Editing a nanobody against an Immunity protein 30 domain-containing protein

Target, Immunity protein 30 domain-containing protein: MDSQLVDPYELQLRKALDKVLPDAYESLKTLDQMPIEIGMKVLGVLVNYACESQNITVITLARDAIKKIPLKWLTQYYPEVVNRSIDWADEWQYIRLLEVTREVAPELLKVFIDRGLFSENDEIHETAEYFRSKQS

Starting nanobody binder, numbered sequentially along the chain: QVQLQESGGGLVQPGGSLRLSCAASGSINSLTFVGWYRQAPGKQREPVAISYSEDLLLYAEPVKGRFTISRDNAQNKVYLQMNSLKPEDTAVYYCWLFKRGEGKESWGQGTQVTVSS

A model of the two together, with the target as the first chain:
């Protein structure tokens, strides 16, 4: 890090990523060149921050970090990472997932909307229908 | 783009069974989501069963325990076994697949299933 002034929330994200892969934040644009298992763990940290945090700055930083990942690799592995990383019965994590997906991997949005239509959680089902109605 | 062709629809009495088949013109592999949707007259097309992976198969509540999705990647085929059919299962059934990495979906032309006594 060459910057003498680093956002405390960016530092928090970088430290979390470093536990999986040293300097992972700097390697996001070439994540598709890492062992798949390591790349998926790095993405898992980002997804957790984007979907579980209540801090909008951290959520935004995590979303921006995901956008640095090569899109083809992202759309290939994002579904498995998301499936493992979020609580599919928690309506707040589901809403966050749809918002993140629309921003970082919009071609997968329909897939996750339709998955919510299978949910027995009424709030998740209603959220899925809302997003579905906006997909004209 | 992969072309999909369904077969196996028809008229069946309540309690009967049908097996829908879907032939894909291109490769189906472990990176391909496959599924079946249906559309009853005057209603929106809705997902019925989707295989996100060999270990993640999801079914719409009205069909759980009665319908089974499966696939044969070597023959590029997707199946829907439909048991204990009810009049409310009457719809046009569409094969669907989504190729990960490419971010592209494909739809079949649909096959009619009619459940009537």
């Amino acid at each position: 890090m060459d910057s003498q002034l680093v956002d405390p929330y960016e530092l928090q994200l970088r430290k979390a990523l470093d536990k999986v892969l040293p300097d992972a934040y700097e390697s996001l644009k070439t994540l598709d060149q890492m062992p798949i298992e390591i790349g998926m763990k790095v993405l898992g940290v980002l997804v957790n921050y984007a979907c579980e945090s209540q801090n909008i700055t951290v959520i935004t930083l995590a979303r921006d970090a995901i956008k640095k990942i090569p899109l083809k690799w992202l759309t290939q592995y994002y579904p498995e990472v998301v499936n493992r990383s979020i609580d599919w019965a928690d309506e707040w994590q589901y809403i966050r997932l749809l918002e993140v997906t629309r921003e970082v991997a919009p071609e997968l949005l329909k897939v996750f909307i339709d998955r919510g239509l299978f949910s027995e959680n009424d709030e998740i089902h209603e959220t899925a229908e809302y997003f579905r109605s906006k997909q004209s | 783009q992969v072309q999909l062709q369904e077969s196996g629809g028809g008229l069946v009495q309540p309690g009967g069974s049908l097996r829908l088949s879907c032939a894909a013109s291109g490769s189906i592999n472990s990176l391909t989501f496959v599924g079946w949707y249906r559309q009853a007259p005057g209603k929106q097309r809705e997902p019925v069963a989707i295989s996100y992976s060999e270990d993640l198969l999801l079914y719409a509540e009205p069909v759980k325990g009665r319908f089974t999705i499966s696939r044969d990647n070597a023959q590029n085929k997707v199946y829907l076994q439909m048991n204990s059919l009810k009049p409310e299962d009457t719809a046009v059934y569409y094969c669907w697949l989504f190729k990960r990495g490419e971010g592209k979906e494909s739809w079949g032309q649909g096959t009619q299933v009619t459940v009537s006594s």

All structures and binding outcomes here were computed predictions, not measurements.

Trial 1 put aspartate in place of Phe98 and leucine in place of Gly101 in the binder's CDR3. Phe98 had rested against target Leu108 and Val111, and the Gly101 backbone had hydrogen-bonded to target Thr75. With these edits, the binder was predicted to bind far worse, and the start remained the reference. No reliable pose emerged, though a charge would plausibly be costly on that hydrophobic patch.

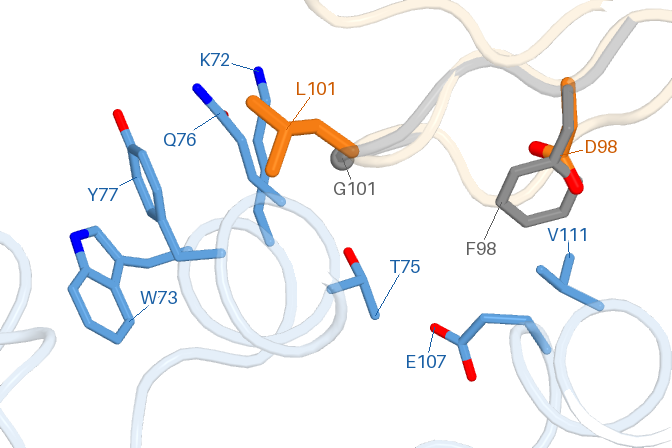
Binder Asp98 and Leu101 laid onto the earlier pose near target Thr75 and Val111, with old side chains gray, new ones orange and target residues blue. The close-ups each come from a single predicted structure, whose polar contacts are dashed; only those that persist from model to model count as bonds in the text.

Trial 2 put phenylalanine in place of Leu31 in CDR1 and leucine in place of Gly103 in CDR3. Leu31 had contacted target Gln76, while Gly103 had grazed target Glu107. Judged against the reference, the pair greatly improved predicted binding and was carried forward. Phe31 reached target Tyr77 as well as Gln76, and Leu103 lay against target Thr75 and Glu107, although binder Glu105 stopped packing against target Lys110. Either larger side chain could have helped by burying more surface.

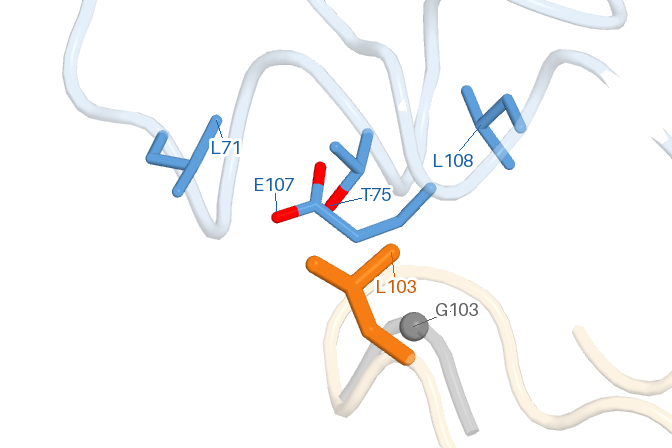
Leucine in place of binder Gly103, with target Thr75 and Glu107.

Trial 3 put aspartate in place of Tyr59 in CDR2 and isoleucine in place of Leu103. Tyr59 had brushed target Phe118, and Leu103 had contacted target Thr75 and Glu107. These edits sharply weakened modeled binding and were dropped. Without a dependable pose, the contacts offered no explanation.

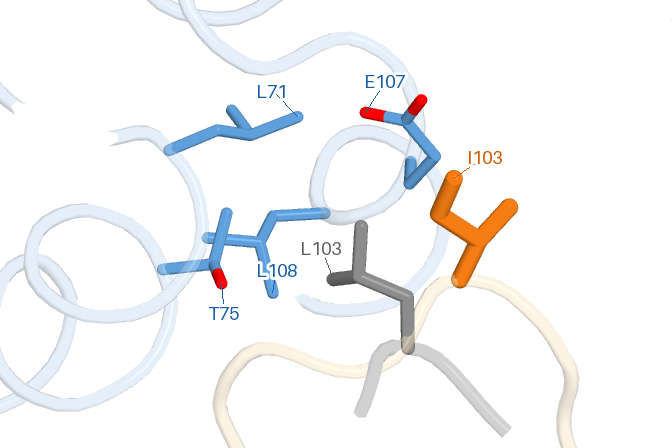
Isoleucine in place of binder Leu103, laid onto the earlier pose near target Thr75 and Glu107.

Trial 4 put tyrosine in place of Arg100 in CDR3. The arginine had hydrogen-bonded to the backbone of target Gln76 and leaned on target Pro79. With this edit alone, the binder was expected to bind better, and it became the reference. Tyr100 packed against both residues without the hydrogen bond, suggesting that a flat ring suited this surface better than a flexible, charged chain.

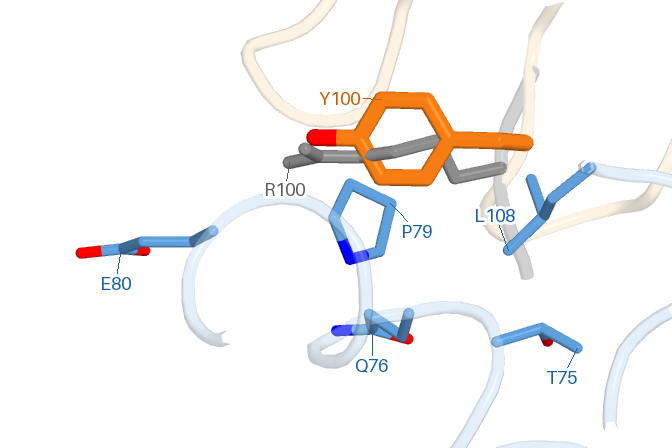
Tyrosine in place of binder Arg100, with target Gln76 and Pro79.

Trial 5 put phenylalanine in place of Tyr100 and arginine in place of Leu103. The tyrosine had covered target Gln76 and Pro79, and the leucine target Thr75 and Glu107. Against the reference, predicted binding was greatly diminished, and neither edit was kept. The pose was uncertain; the missing hydroxyl, the new charge or both may have been responsible.

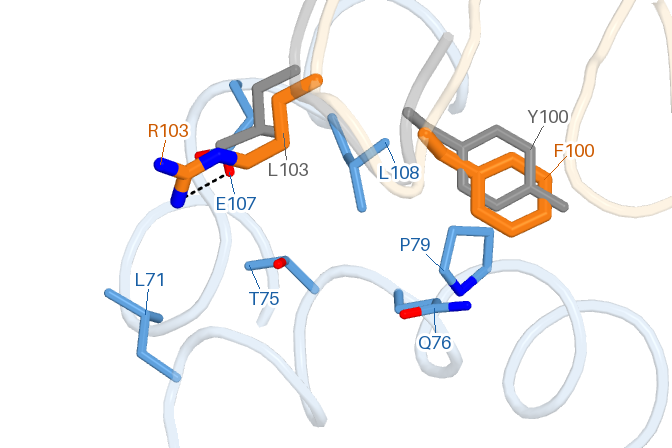
Binder edits to Phe100 and Arg103, with target Gln76, Pro79 and Glu107.

Trial 6 put threonine in place of Ile50 in CDR2 and leucine in place of Phe98. Ile50 had contacted target Phe118, and Phe98 target Leu108 and Val111. The smaller side chains weakened computed binding severely and were discarded. Thr50 kept its contact, but Leu98 only skimmed its partners, and binder Tyr52 lost its hydrogen bonds to the target backbone. Poorer hydrophobic filling was a likely cause.

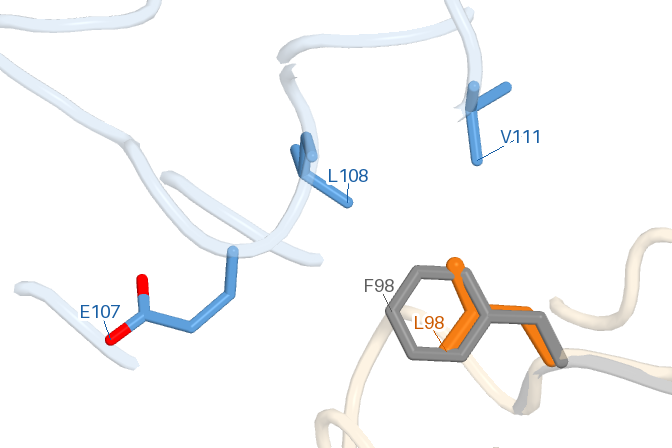
Leucine in place of binder Phe98, with target Leu108 and Val111.

Trial 7 put isoleucine in place of Tyr52 and lysine in place of Tyr59, both in CDR2. Tyr52 had packed against target Val111, Arg115 and Phe118 and hydrogen-bonded to the backbones of the first two; Tyr59 had grazed Phe118. So edited, the binder was predicted to bind worse, and the reference stood. Lys59 kept the faint contact, but Ile52 scarcely reached Val111, and binder Phe98 traded Val111 for target Glu107. Losing the ring at 52 seemed the likelier cause.

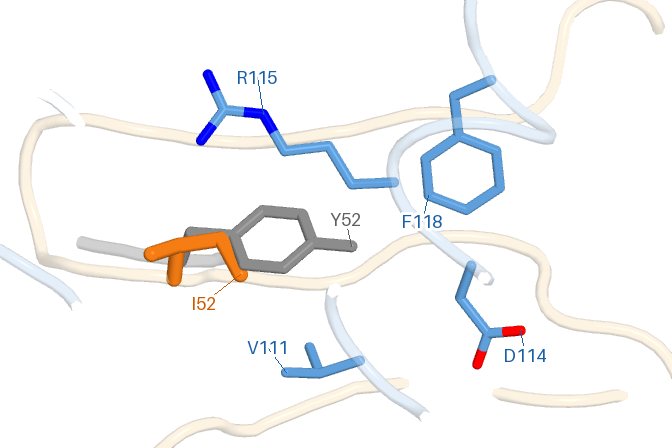
Isoleucine in place of binder Tyr52, with target Val111, Arg115 and Phe118.

Trial 8 put leucine in place of Phe33 in CDR1 and phenylalanine in place of Gly101. Phe33 had bridged target Pro79 and Val111, while Gly101 had lightly touched target Thr75 and Gln76. Relative to the reference, the pair diminished modeled binding and was dropped. Leu33 held only Val111. Phe101 met Gln76, but binder Tyr100 lost it, and binder Phe31 and Trp96 lost target Tyr77 and Val111, respectively. New packing against target Leu108 and Lys110 apparently did not compensate.

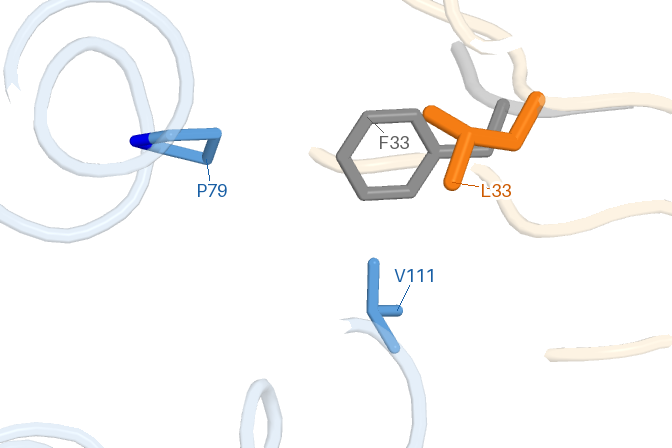
Leucine in place of binder Phe33, with target Pro79 and Val111.

Trial 9 put tyrosine in place of Ile50 and valine in place of Tyr52. Both old residues had contacted target Phe118, and Tyr52 had also held target Val111 and Arg115. These CDR2 edits greatly weakened predicted binding and were not kept. Tyr50 retained Phe118 and hydrogen-bonded to target Asp114, but binder Tyr37 and Pro47 lost their packing there, and Val52 merely brushed Arg115. A ring at 50 apparently could not replace one at 52.

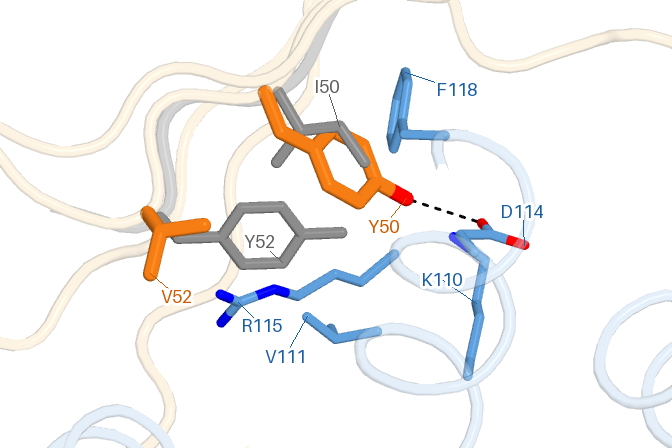
Binder edits to Tyr50 and Val52, with target Asp114, Arg115 and Phe118.

Trial 10 put tyrosine in place of Phe31 and phenylalanine in place of Tyr100. Both had contacted target Gln76, with Phe31 also on target Tyr77 and Tyr100 on target Pro79. With this exchange, the binder was expected to bind far worse, leaving the reference unchanged. No trustworthy pose was found. Phe100 had also featured in trial 5, hinting that the Tyr100 hydroxyl mattered, though neither trial isolated it.

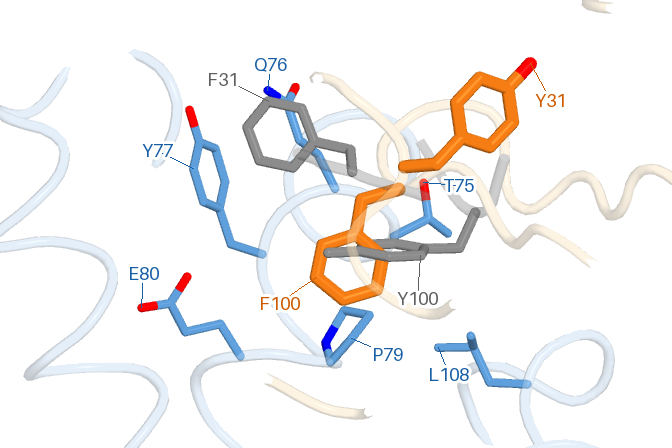
Binder edits to Tyr31 and Phe100, with target Gln76, Tyr77 and Pro79.

Trial 11 put methionine in place of Leu103 and serine in place of Glu105 in CDR3. Leu103 had rested on target Thr75 and Glu107, and Glu105 had lightly touched target Lys110. Compared with the reference, computed binding was diminished, and both edits were dropped. Met103 added target Leu108, but Ser105 made no lasting contact. Binder Tyr37 lost its hydrogen bond to Lys110 and binder Tyr52 its hold on target Val111, losses that probably outweighed the gain.

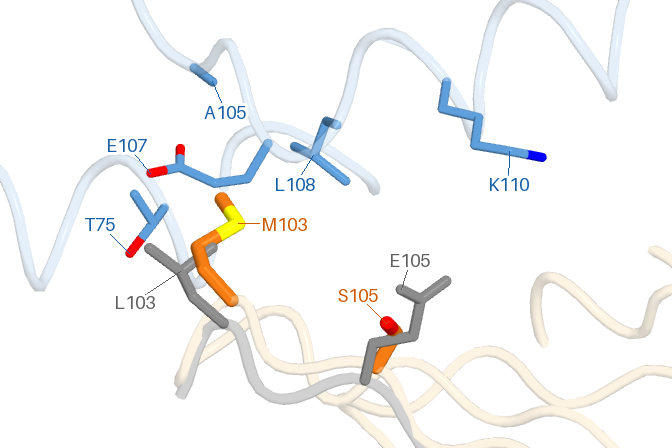
Binder edits to Met103 and Ser105, with target Glu107, Leu108 and Lys110.

Trial 12 put threonine in place of Leu56 in CDR2 and aspartate in place of Glu105. Leu56 had skimmed target Asn83 and Arg115, and Glu105 target Lys110. The shorter side chains weakened predicted binding and were set aside. Thr56 hydrogen-bonded to Asn83, while Asp105 had no stable contact, perhaps because its acid group fell short of the lysine.

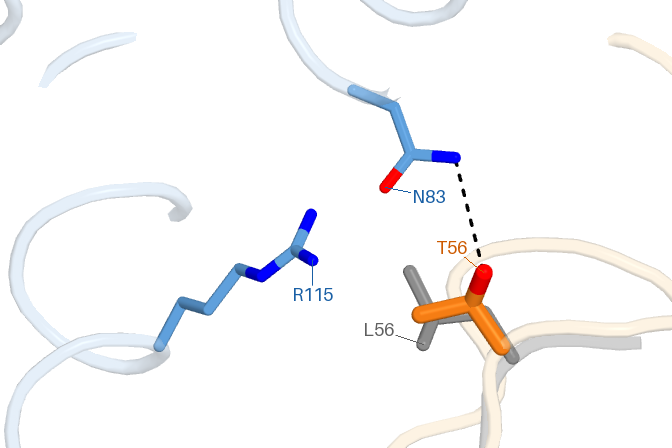
Threonine in place of binder Leu56, with target Asn83 and Arg115.

Trial 13 put phenylalanine in place of Tyr52 and glutamate in place of Lys104. Tyr52 had contacted target Val111, Arg115 and Phe118, with hydrogen bonds to the backbone; Lys104, in CDR3, had no steady partner. With both edits, the binder was predicted to bind better and became the reference. Phe52 packed against Val111 and Arg115 without those bonds, while Glu104 found no steady partner either. Binder Tyr100 gained target Leu108, and binder Phe98 lost Val111. The ring at 52 seemed to matter more than its hydroxyl, but the charge reversal could also have contributed.

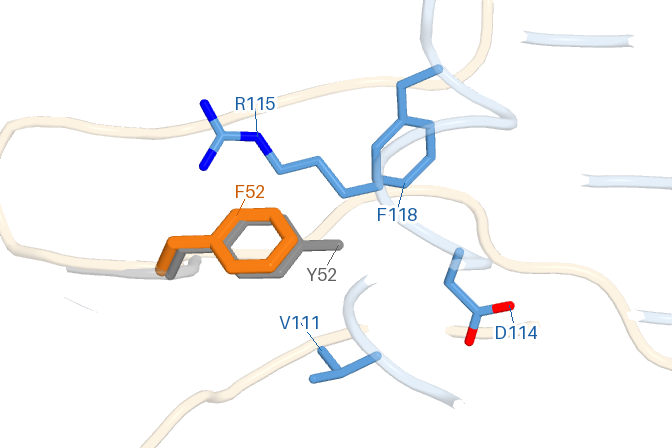
Phenylalanine in place of binder Tyr52, with target Val111 and Arg115.

Trial 14 put tyrosine in place of Leu56, which had grazed target Asn83 and Arg115. Judged against the reference, this edit greatly diminished modeled binding and was dropped. Tyr56 packed against Arg115 and hydrogen-bonded to it, but the backbone of binder Arg45 lost its bond to target Arg132. The bulky ring may have shifted the binder's seating.

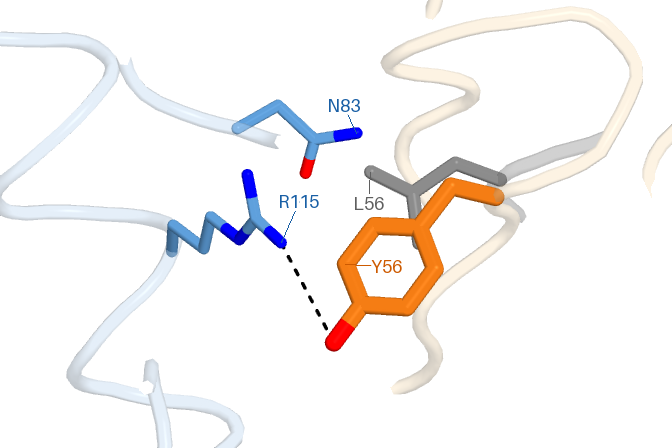
Tyrosine in place of binder Leu56, with target Asn83 and Arg115.

Trial 15 put glutamine in place of Leu56 and valine in place of Phe98. Leu56 had brushed target Asn83 and Arg115, and Phe98 target Glu107 and Leu108. The pair sharply weakened predicted binding and was discarded. No reliable pose emerged, and those faint earlier contacts did not explain the loss.

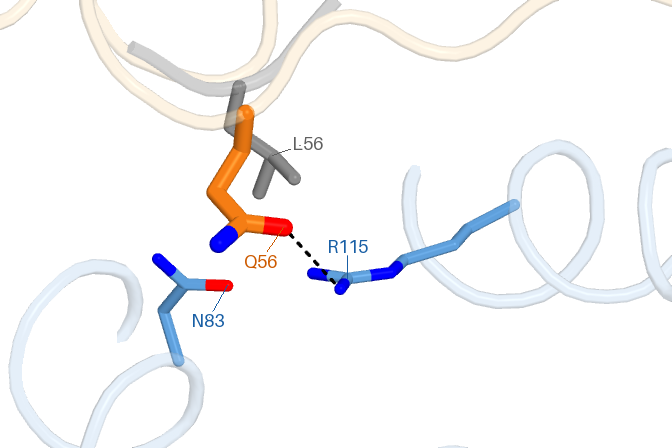
Glutamine in place of binder Leu56, with target Asn83 and Arg115.

The best design came from trial 13 and carried Phe31, Phe52, Tyr100, Leu103 and Glu104. It was predicted to bind far better than the start, with a confidently modeled interface.

Final binder: QVQLQESGGGLVQPGGSLRLSCAASGSINSFTFVGWYRQAPGKQREPVAISFSEDLLLYAEPVKGRFTISRDNAQNKVYLQMNSLKPEDTAVYYCWLFKYGELEESWGQGTQVTVSS

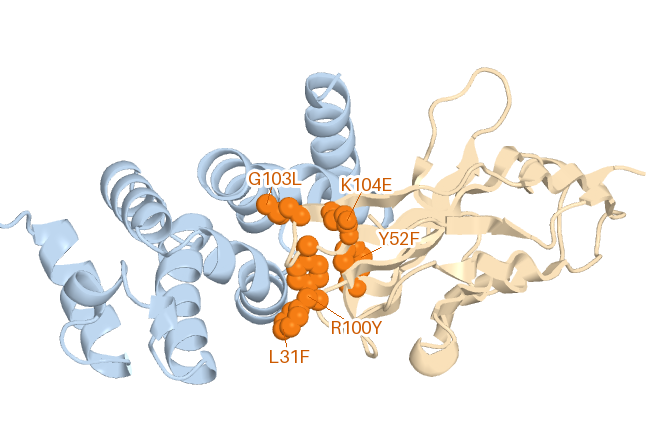
The final complex, with the target pale blue, the binder pale orange and side chains changed from the start as orange spheres.

The predictions favored aromatic binder side chains along the target's helices: Phe31 on Gln76 and Tyr77, Phe33 on Pro79 and Val111, Phe52 on Val111 and Arg115, and Tyr100 on Gln76, Pro79 and Leu108. They also favored leucine at 103 and keeping Leu56, Phe98 and Glu105, the last salt-bridged to target Lys110. Only the Tyr100 gain was isolated. Unchanged binder residues completed the interface: Pro47, Ile50, Leu58 and Ala60 surrounded target Phe118, Trp96 met target Val111, Tyr37 and the Arg45 backbone hydrogen-bonded to target Asp114 and Arg132, respectively, and Lys64 paired with target Glu120.

The predictions disfavored tyrosine at binder position 56 and, in paired edits only, nonaromatic residues at 33, 52 or 98, phenylalanine at 100, bulk at 101, other replacements at 103 and shorter residues at 105. Preserving aromatic packing tended to serve predicted binding better than adding hydrogen bonds.